Designing a nanobody against a DUF1573 domain

A leucine on a β-strand, with an aspartate as its next neighbour, is the landmark of the site considered here. The target is a DUF1573 domain-containing protein from a Flavobacteriales bacterium, and the binder was a 112-residue nanobody (VHH). All structures and binding outcomes below came from computation, not from experiment.

Target sequence: MRKTFGFIAVLLLVISSCKMTNRNESSVSADMVTSRTTIAFEEDVFDFGEMTQGDQVSFEFEFINTGDSPLLILDVKPSCGCTISDDWPDHPIEPGEGGIIPVTFNSEGKKGHQSKSITLVANTTPRTTVLTIQGDVIAPGSNE

Starting nanobody: EVQLVESGGGLVQAGGSLRLSCVASGIDLDDNIMAWYRQPPGNERDWVATIYGSRKLYADSVKGRFTVSRDNAKNTLYLQMNSLEPEDTATYYCWDFDDEIWGQGTLVTVSS

Co-folded model of the target and the binder:
Amino acid sequence: MRKTFGFIAVLLLVISSCKMTNRNESSVSADMVTSRTTIAFEEDVFDFGEMTQGDQVSFEFEFINTGDSPLLILDVKPSCGCTISDDWPDHPIEPGEGGIIPVTFNSEGKKGHQSKSITLVANTTPRTTVLTIQGDVIAPGSNE
Amino acid sequence: EVQLVESGGGLVQAGGSLRLSCVASGIDLDDNIMAWYRQPPGNERDWVATIYGSRKLYADSVKGRFTVSRDNAKNTLYLQMNSLEPEDTATYYCWDFDDEIWGQGTLVTVSS
């Protein structure tokens, strides 16, 4: 990992020191590269602002595999009122690559402030990631 | 004490089949994310298969030949390996994502 003596080598050392491993633990970390990775979302909260009851809103949560192992998305569980399309990735995603989690919120039968969770399960640390769709639903005829 | 113990490895001819077992103790495997990895001689560990609930994912090199499964009553993870090839020769490891525990491995040798 020290092929270049440039800025990259220094960054790798900083990452290693930020791991905050105790004294003799550096020797055992080879097992850490095997199965877990990390995921980062561009946005993990989507605020749709206001919508009229009965309308739908869709959003694509974009993510990147930020770790060193292939990313396996195992489940995407919406809360009531949200629909997950089948377009979320069903294959391993290589380090540095990304994808989307497309979500639709249906406001029928809802009113007022809404905050809906989508739980992603993957081979990540932690294994669950919570995405949020939120905003206000305005009921038709509320001006009477 | 949490332990994972693999078994079922051995010598088999190409085209043959083996079933590996991984017995867990000290934990329940129920909703854990479980995986099989393998380490060919002189190489790093490679991902083979993962199971979570009813979801099963496989490396491209084993799709259609290997099947991962779980028997919660026996607290055991399985890997059924069919149509074995010499390139499948490796030590096979069971991995528990949630507890971050490896087994000690079981050696599979596929002869041509």
């Amino acid at each position: 990992m020290r092929k270049t003596f440039g800025f990259i080598a220094v960054l790798l050392l900083v990452i290693s020191s930020c791991k905050m491993t105790n004294r003799n633990e550096s020797s055992v970390s080879a097992d850490m590269v095997t199965s877990r990775t990390t995921i980062a979302f561009e946005e993990d909260v989507f605020d749709f602002g206001e919508m009229t009851q009965g309308d739908q809103v869709s959003f694509e949560f974009e993510f990147i595999n930020t770790g060193d192992s292939p990313l396996l998305i195992l489940d995407v569980k919406p809360s009531c009122g949200c629909t997950i399309s089948d377009d979320w990735p069903d294959h391993p995603i290589e380090p540095g690559e990304g994808g989307i989690i497309p979500v639709t919120f249906n406001s029928e039968g809802k009113k007022g402030h809404q905050s809906k969770s989508i739980t992603l399960v993957a081979n990540t640390t932690p294994r669950t990631t919570v995405l949020t769709i939120q905003g206000d639903v305005i009921a038709p005829g509320s001006n009477e | 004490e949490v332990q994972l113990v693999e078994s079922g490895g051995g010598l088999v001819q190409a085209g043959g089949s083996l079933r590996l077992s991984c017995v867990a103790s000290g934990i329940d495997l129920d909703d854990n994310i479980m995986a099989w990895y393998r380490q060919p001689p002189g190489n790093e560990r490679d991902w083979v298969a993962t199971i979570y609930g009813s979801r099963k994912l496989y490396a491209d090199s084993v799709k259609g030949r290997f099947t991962v499964s779980r028997d919660n009553a026996k607290n055991t993870l399985y890997l059924q390996m069919n149509s074995l090839e010499p390139e499948d020769t490796a030590t096979y490891y069971c991995w528990d994502f949630d507890d971050e525990i490896w087994g000690q491995g079981t050696l599979v040798t596929v002869s041509s």

Numbering is sequential along each chain and follows no antibody scheme. All mutations were in the binder, and each variant was built from and compared with the baseline, the best design up to that point. The first baseline was the starting nanobody, which could not be placed reliably on the target.

Variant 1. The binder with N32D+Y52F+L57M was predicted to underperform the baseline. CDR1 gained a negative charge, while CDR2 lost a hydroxyl and traded a branched side chain for a flexible one. Neither design had a dependable binding mode, so contacts could not explain the drop.

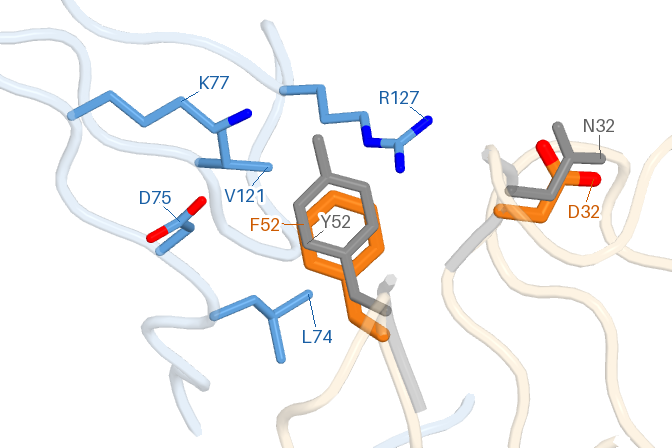
Y52F and N32D with target L74, D75, K77, V121 and R127; in the close-ups, old side chains are gray, new ones orange and target residues blue. Only one of the repeated predictions is pictured each time, with dashes for its possible hydrogen bonds; the text follows the consensus of the predictions, so the two can differ.

Variant 2. Predicted affinity for the I33F+Y52L+R55K variant went down. An aromatic ring was added in CDR1 and another removed from CDR2, where position 55 stayed positive. The binder's placement remained uncertain, leaving no contacts to interpret.

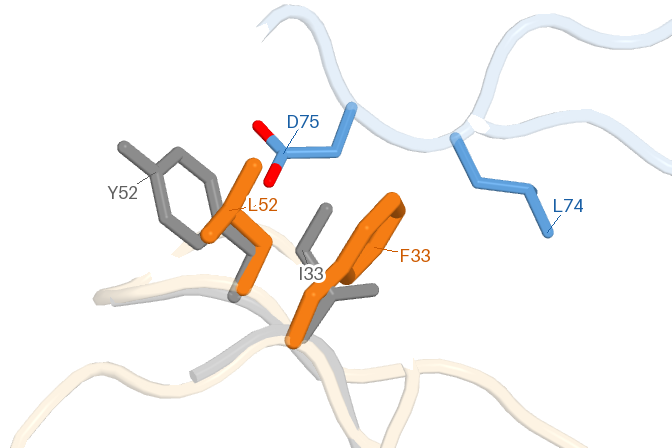
I33F and Y52L with target L74 and D75, the old binder superimposed on the new pose.

Variant 3. With Y52Q+F97Y+D98T, the modelled interaction was undermined. CDR2 exchanged a ring for an amide, and CDR3 gained hydroxyls while losing a negative charge. Again no trustworthy complex emerged to show why.

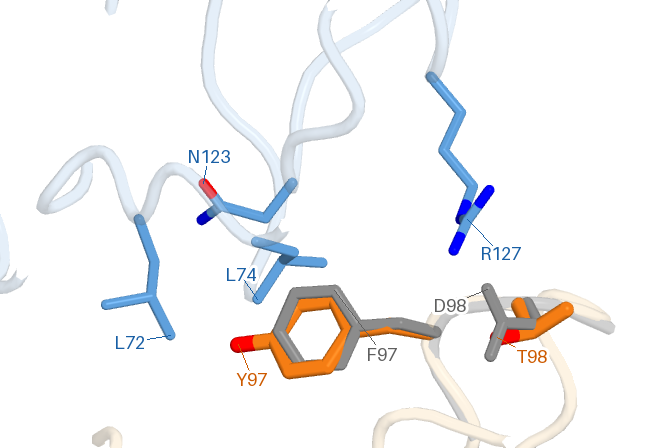
F97Y and D98T with target L72, L74, N123 and R127, the old binder superimposed on the new pose.

Variant 4. Against the target, the I33P+F97V+D98S variant was predicted to perform worse than the baseline. Proline constrained the CDR1 backbone, and CDR3 lost both a ring and an acid. With no settled position before or after, the cause stayed unknown, and the starting design was kept.

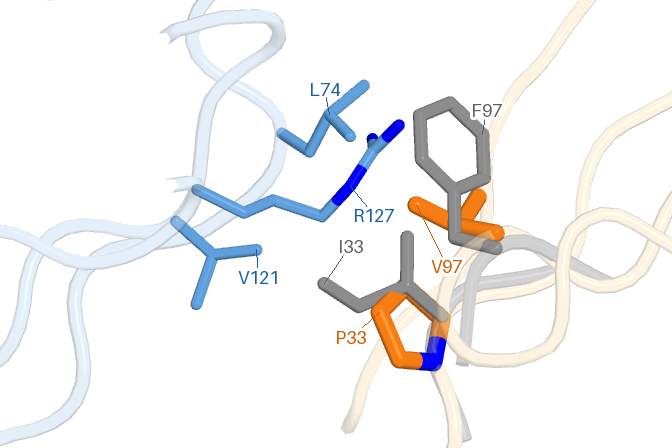
F97V and I33P with target L74, V121 and R127, the old binder superimposed on the new pose.

Variant 5. The binder with Y52F+G53K+R55K, all in CDR2, was predicted to outbind the baseline by a wide margin. A well-defined complex appeared. Binder F52 lay against target L74, D75, V121 and R127, binder K55 rested on target L74 and D90, and binder K53 only grazed target D75. Plausibly the ring suited the hydrophobic leucine and valine, while the lysines suited the acidic surroundings. Y52F and R55K had each appeared in an unsuccessful variant, so the gain may have needed G53K or the combination. All three were carried forward.

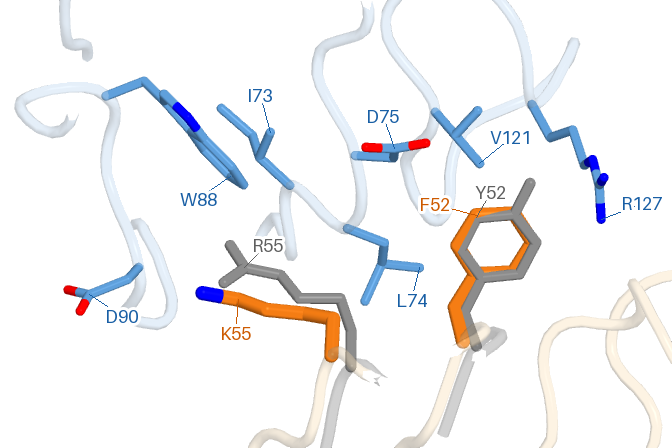
Y52F and R55K with target I73, L74, D75, W88, D90, V121 and R127.

Variant 6. Predicted affinity for the K55R+L57P+D98Y variant fell steeply. In the baseline, binder K55 touched target L74 and D90, binder L57 covered target L72, and binder D98 in CDR3 formed a salt bridge with target R127. The variant had no reliable placement. Losing the charge pair or forcing proline into CDR2 could account for that, though the bulkier arginine could not be cleared.

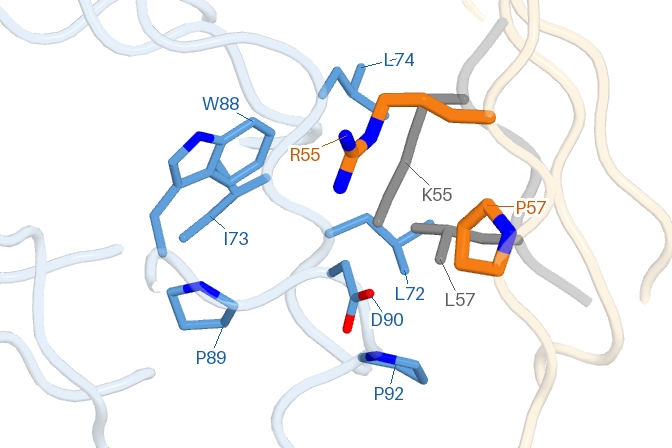
K55R and L57P with target L72, I73, L74, W88, P89, D90 and P92.

Variant 7. Owing to T50I+F52K+F97W, the computed interaction was severely undermined, and the binding mode became uncertain. Binder T50 in CDR2 had sat against target L72 and L74, with binder F52 also on that L74. Binder F97 in CDR3 had contacted target S35, R36 and N123, with a backbone hydrogen bond to R36. A charge on the hydrophobic patch was a likely cost, and the larger isoleucine and tryptophan may have crowded their sites.

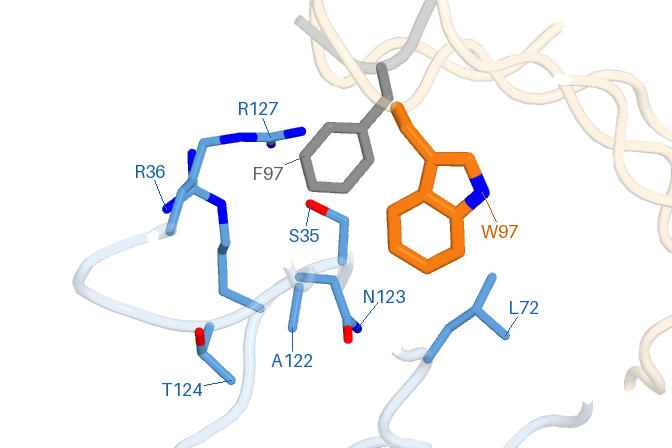
F97W with target S35, R36, L72, A122, N123, T124 and R127.

Variant 8. Against the target, the I33W+K55N+F97N variant performed far worse than the baseline in prediction and could not be positioned with confidence. Binder I33 in CDR1 had fitted against target L74 and R127, where tryptophan may have been too large. The asparagines removed the binder's positive charge near target D90 and its ring against target R36 and N123. The individual effects could not be separated.

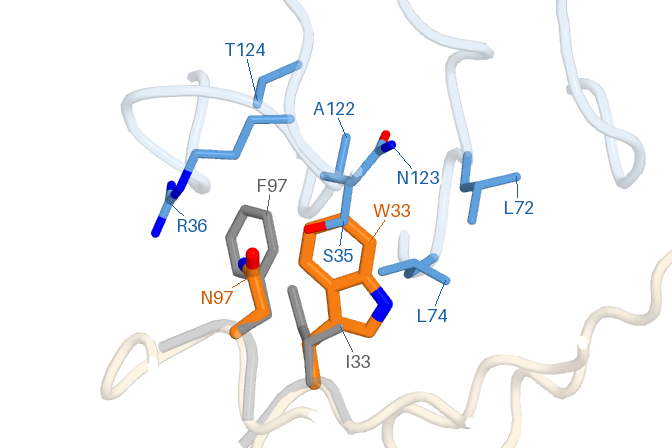
I33W and F97N with target S35, R36, L72, L74, A122, N123 and T124, the variant superimposed on the earlier design's pose.

Variant 9. The binder with F52Y+K53E+F97H was predicted to underperform the baseline, although it still formed a defined complex. Binder Y52 kept the phenylalanine's contacts and added a hydrogen bond to target K77. Binder E53 made a salt bridge with that lysine but brought a like charge close to target D75. Binder H97 retained target R36 and N123, lost S35, and hydrogen-bonded to the target's T124 backbone.

Nearby, binder K55 left target L74 and paired with target D75, binder L57 reached target L74, and binder T50 lost target L72. Charge repulsion and rearranged packing may have outweighed the new polar bonds.

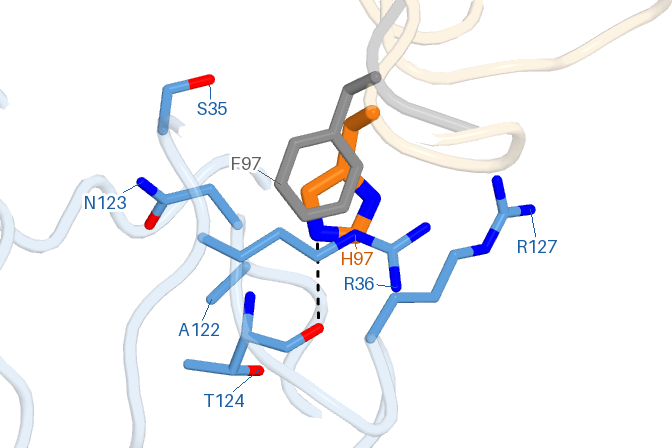
F97H with target S35, R36, A122, N123, T124 and R127.

Variant 10. Predicted affinity for the F52I+F97N+D98Y variant dropped sharply, and no dependable complex remained. The binder gave up its ring on target L74 and V121, its ring on target R36 and N123, and its salt bridge to target R127. Any of these losses could have mattered.

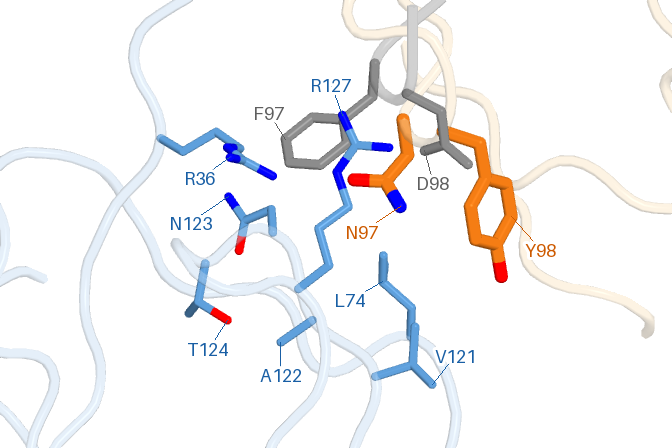
F97N and D98Y with target R36, L74, V121, A122, N123, T124 and R127.

Variant 11. Through N32D+L57M+D99N, the modelled interaction was reinforced. Leucine at binder position 57 had touched only target L72, whereas methionine also reached target D90 and H91. Binder position 32 still only brushed target R127, and position 99 in CDR3 had no persistent contact either way. Binder framework residue Y37 gained a hydrogen bond to the target's T34 backbone.

The methionine's longer reach was a plausible contributor, but it was not tested alone. N32D and L57M had also been in variant 1, so their value probably depended on the surrounding sequence. This variant became the baseline.

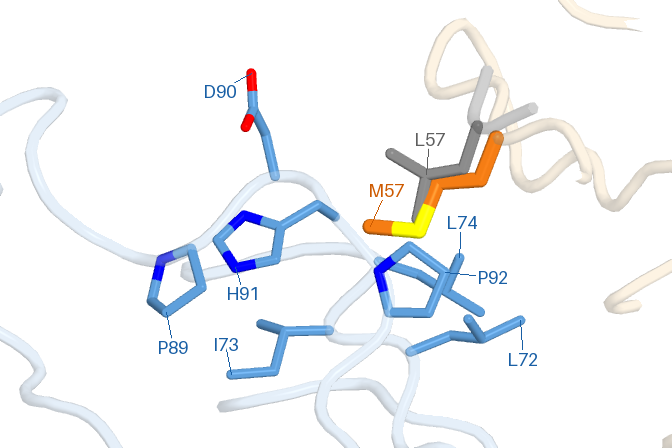
L57M with target L72, I73, L74, P89, D90, H91 and P92.

Variant 12. Against the target, the D32V+T50Q+E100D variant was predicted to perform much worse than the baseline, and its placement was unreliable. Binder D32 had been peripheral, but binder T50 had nestled against target L72 and L74, and binder E100 in CDR3 had formed a salt bridge with target R36. Glutamine may have been too long for the space by the leucines, and aspartate too short to reach the arginine.

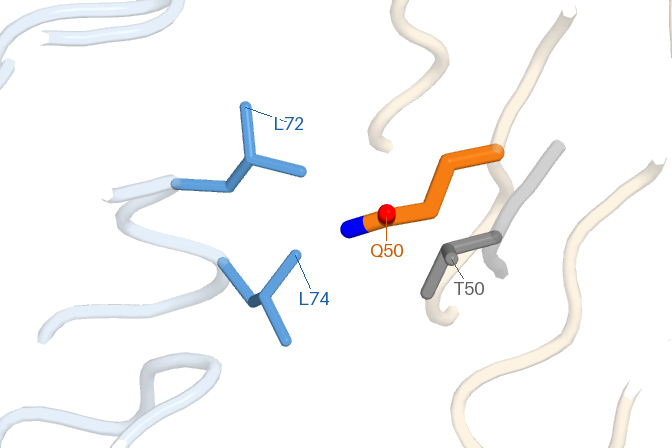
T50Q with target L72 and L74.

Variant 13. The binder with D31Y+I33F+D98W was predicted to fall far short of the baseline. All three original side chains belonged to residues that met target R127: binder D31 in CDR1 through a backbone hydrogen bond, I33 through packing, and D98 through a salt bridge. With aromatics in their place, the binding mode was no longer clear. Added bulk and lost negative charge around the arginine were both possible causes.

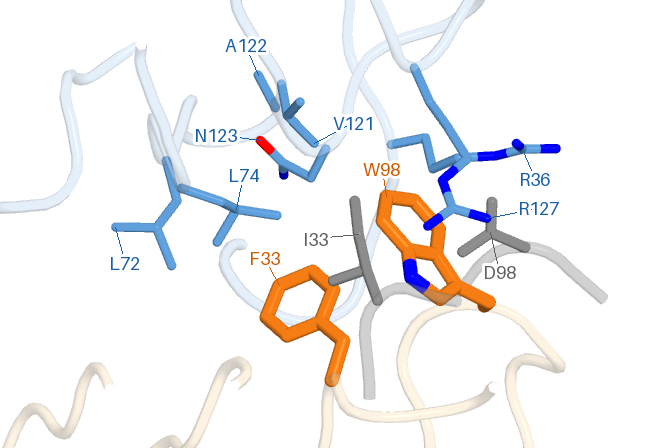
D98W and I33F with target R36, L72, L74, V121, A122, N123 and R127.

Variant 14. Predicted affinity for the D32P+F52V+F97Y variant went down greatly, with no credible placement. Valine probably could not cover target L74, D75 and V121 as binder F52 had. Proline may also have distorted CDR1 near target R127, and the added hydroxyl at binder position 97 may have fitted poorly by target R36 and N123.

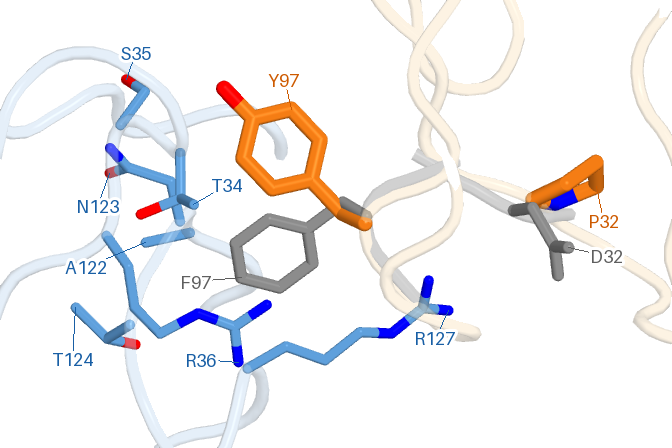
F97Y and D32P with target T34, S35, R36, A122, N123, T124 and R127, the variant superimposed on the earlier design's pose.

Variant 15. Due to T50P+F52V+D98L, the computed interaction was heavily undermined, and the complex lost its definition. Both CDR2 mutations altered residues that had rested on target L74, and leucine at binder position 98 could not pair with the charge of target R127. As before, replacing binder D98 accompanied a loss, though never in isolation.

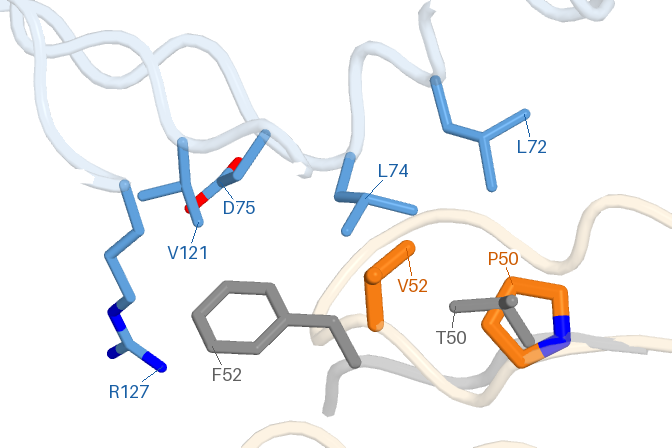
F52V and T50P with target L72, L74, D75, V121 and R127, the variant superimposed on the earlier design's pose.

Variant 16. Against the target, the D31Y+D32F+W95R variant was predicted to perform far worse than the baseline, despite keeping a defined binding mode. Binder Y31 preserved the backbone hydrogen bond to target R127, and binder F32 only skimmed that arginine, as the aspartate had. Binder W95 in CDR3 had made no lasting contact, whereas R95 hydrogen-bonded to the target's T34 backbone.

Binder Y37 lost its own bond to that backbone, and binder E100 stopped packing against target R36. Binder W47 gained contact with target V33, and binder K55 with target W88 and D90. These shifts did not clearly explain so large a drop. Removing two acids and adding a positive charge may have been unfavourable at a site with target R36 and R127.

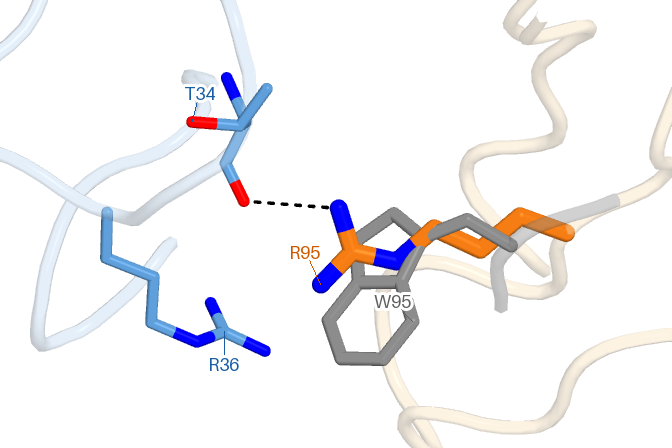
W95R with target T34 and R36.

The best design overall was variant 11, which carried N32D+Y52F+G53K+R55K+L57M+D99N. It had a confidently modelled interface and was predicted to bind far better than the starting nanobody.

Final nanobody: EVQLVESGGGLVQAGGSLRLSCVASGIDLDDDIMAWYRQPPGNERDWVATIFKSKKMYADSVKGRFTVSRDNAKNTLYLQMNSLEPEDTATYYCWDFDNEIWGQGTLVTVSS

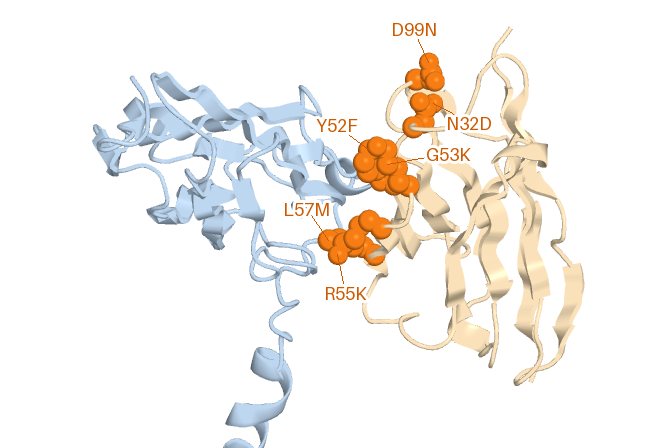
The whole final complex, with the target pale blue, the binder pale orange and side chains that differ from the start as orange spheres.

The predictions favoured a binder that covered the target's L72, L74 and V121 and offered an acid to each of its arginines, R36 and R127. On the binder, the hydrophobic cover came from a medium aliphatic I33, a small T50, an aromatic F52, a flexible M57 and framework W47. Binder D98 paired with target R127, and binder E100 with target R36. Binder F97 supplied a ring against target R36 and N123, while binder Y37 and D31 hydrogen-bonded to target T34 and R127, respectively, through backbone atoms. Lysines at binder positions 53 and 55 were favoured on the side of target D75 and D90.

The predictions disfavoured variants with a non-aromatic residue at binder position 52, an acid at 53, added bulk at 33 or 50, a replacement for F97 or D98, a shorter acid at 100, arginine at 95, or proline in CDR1 or CDR2. Every variant combined mutations, so these preferences were inferred from groups and not established for single positions.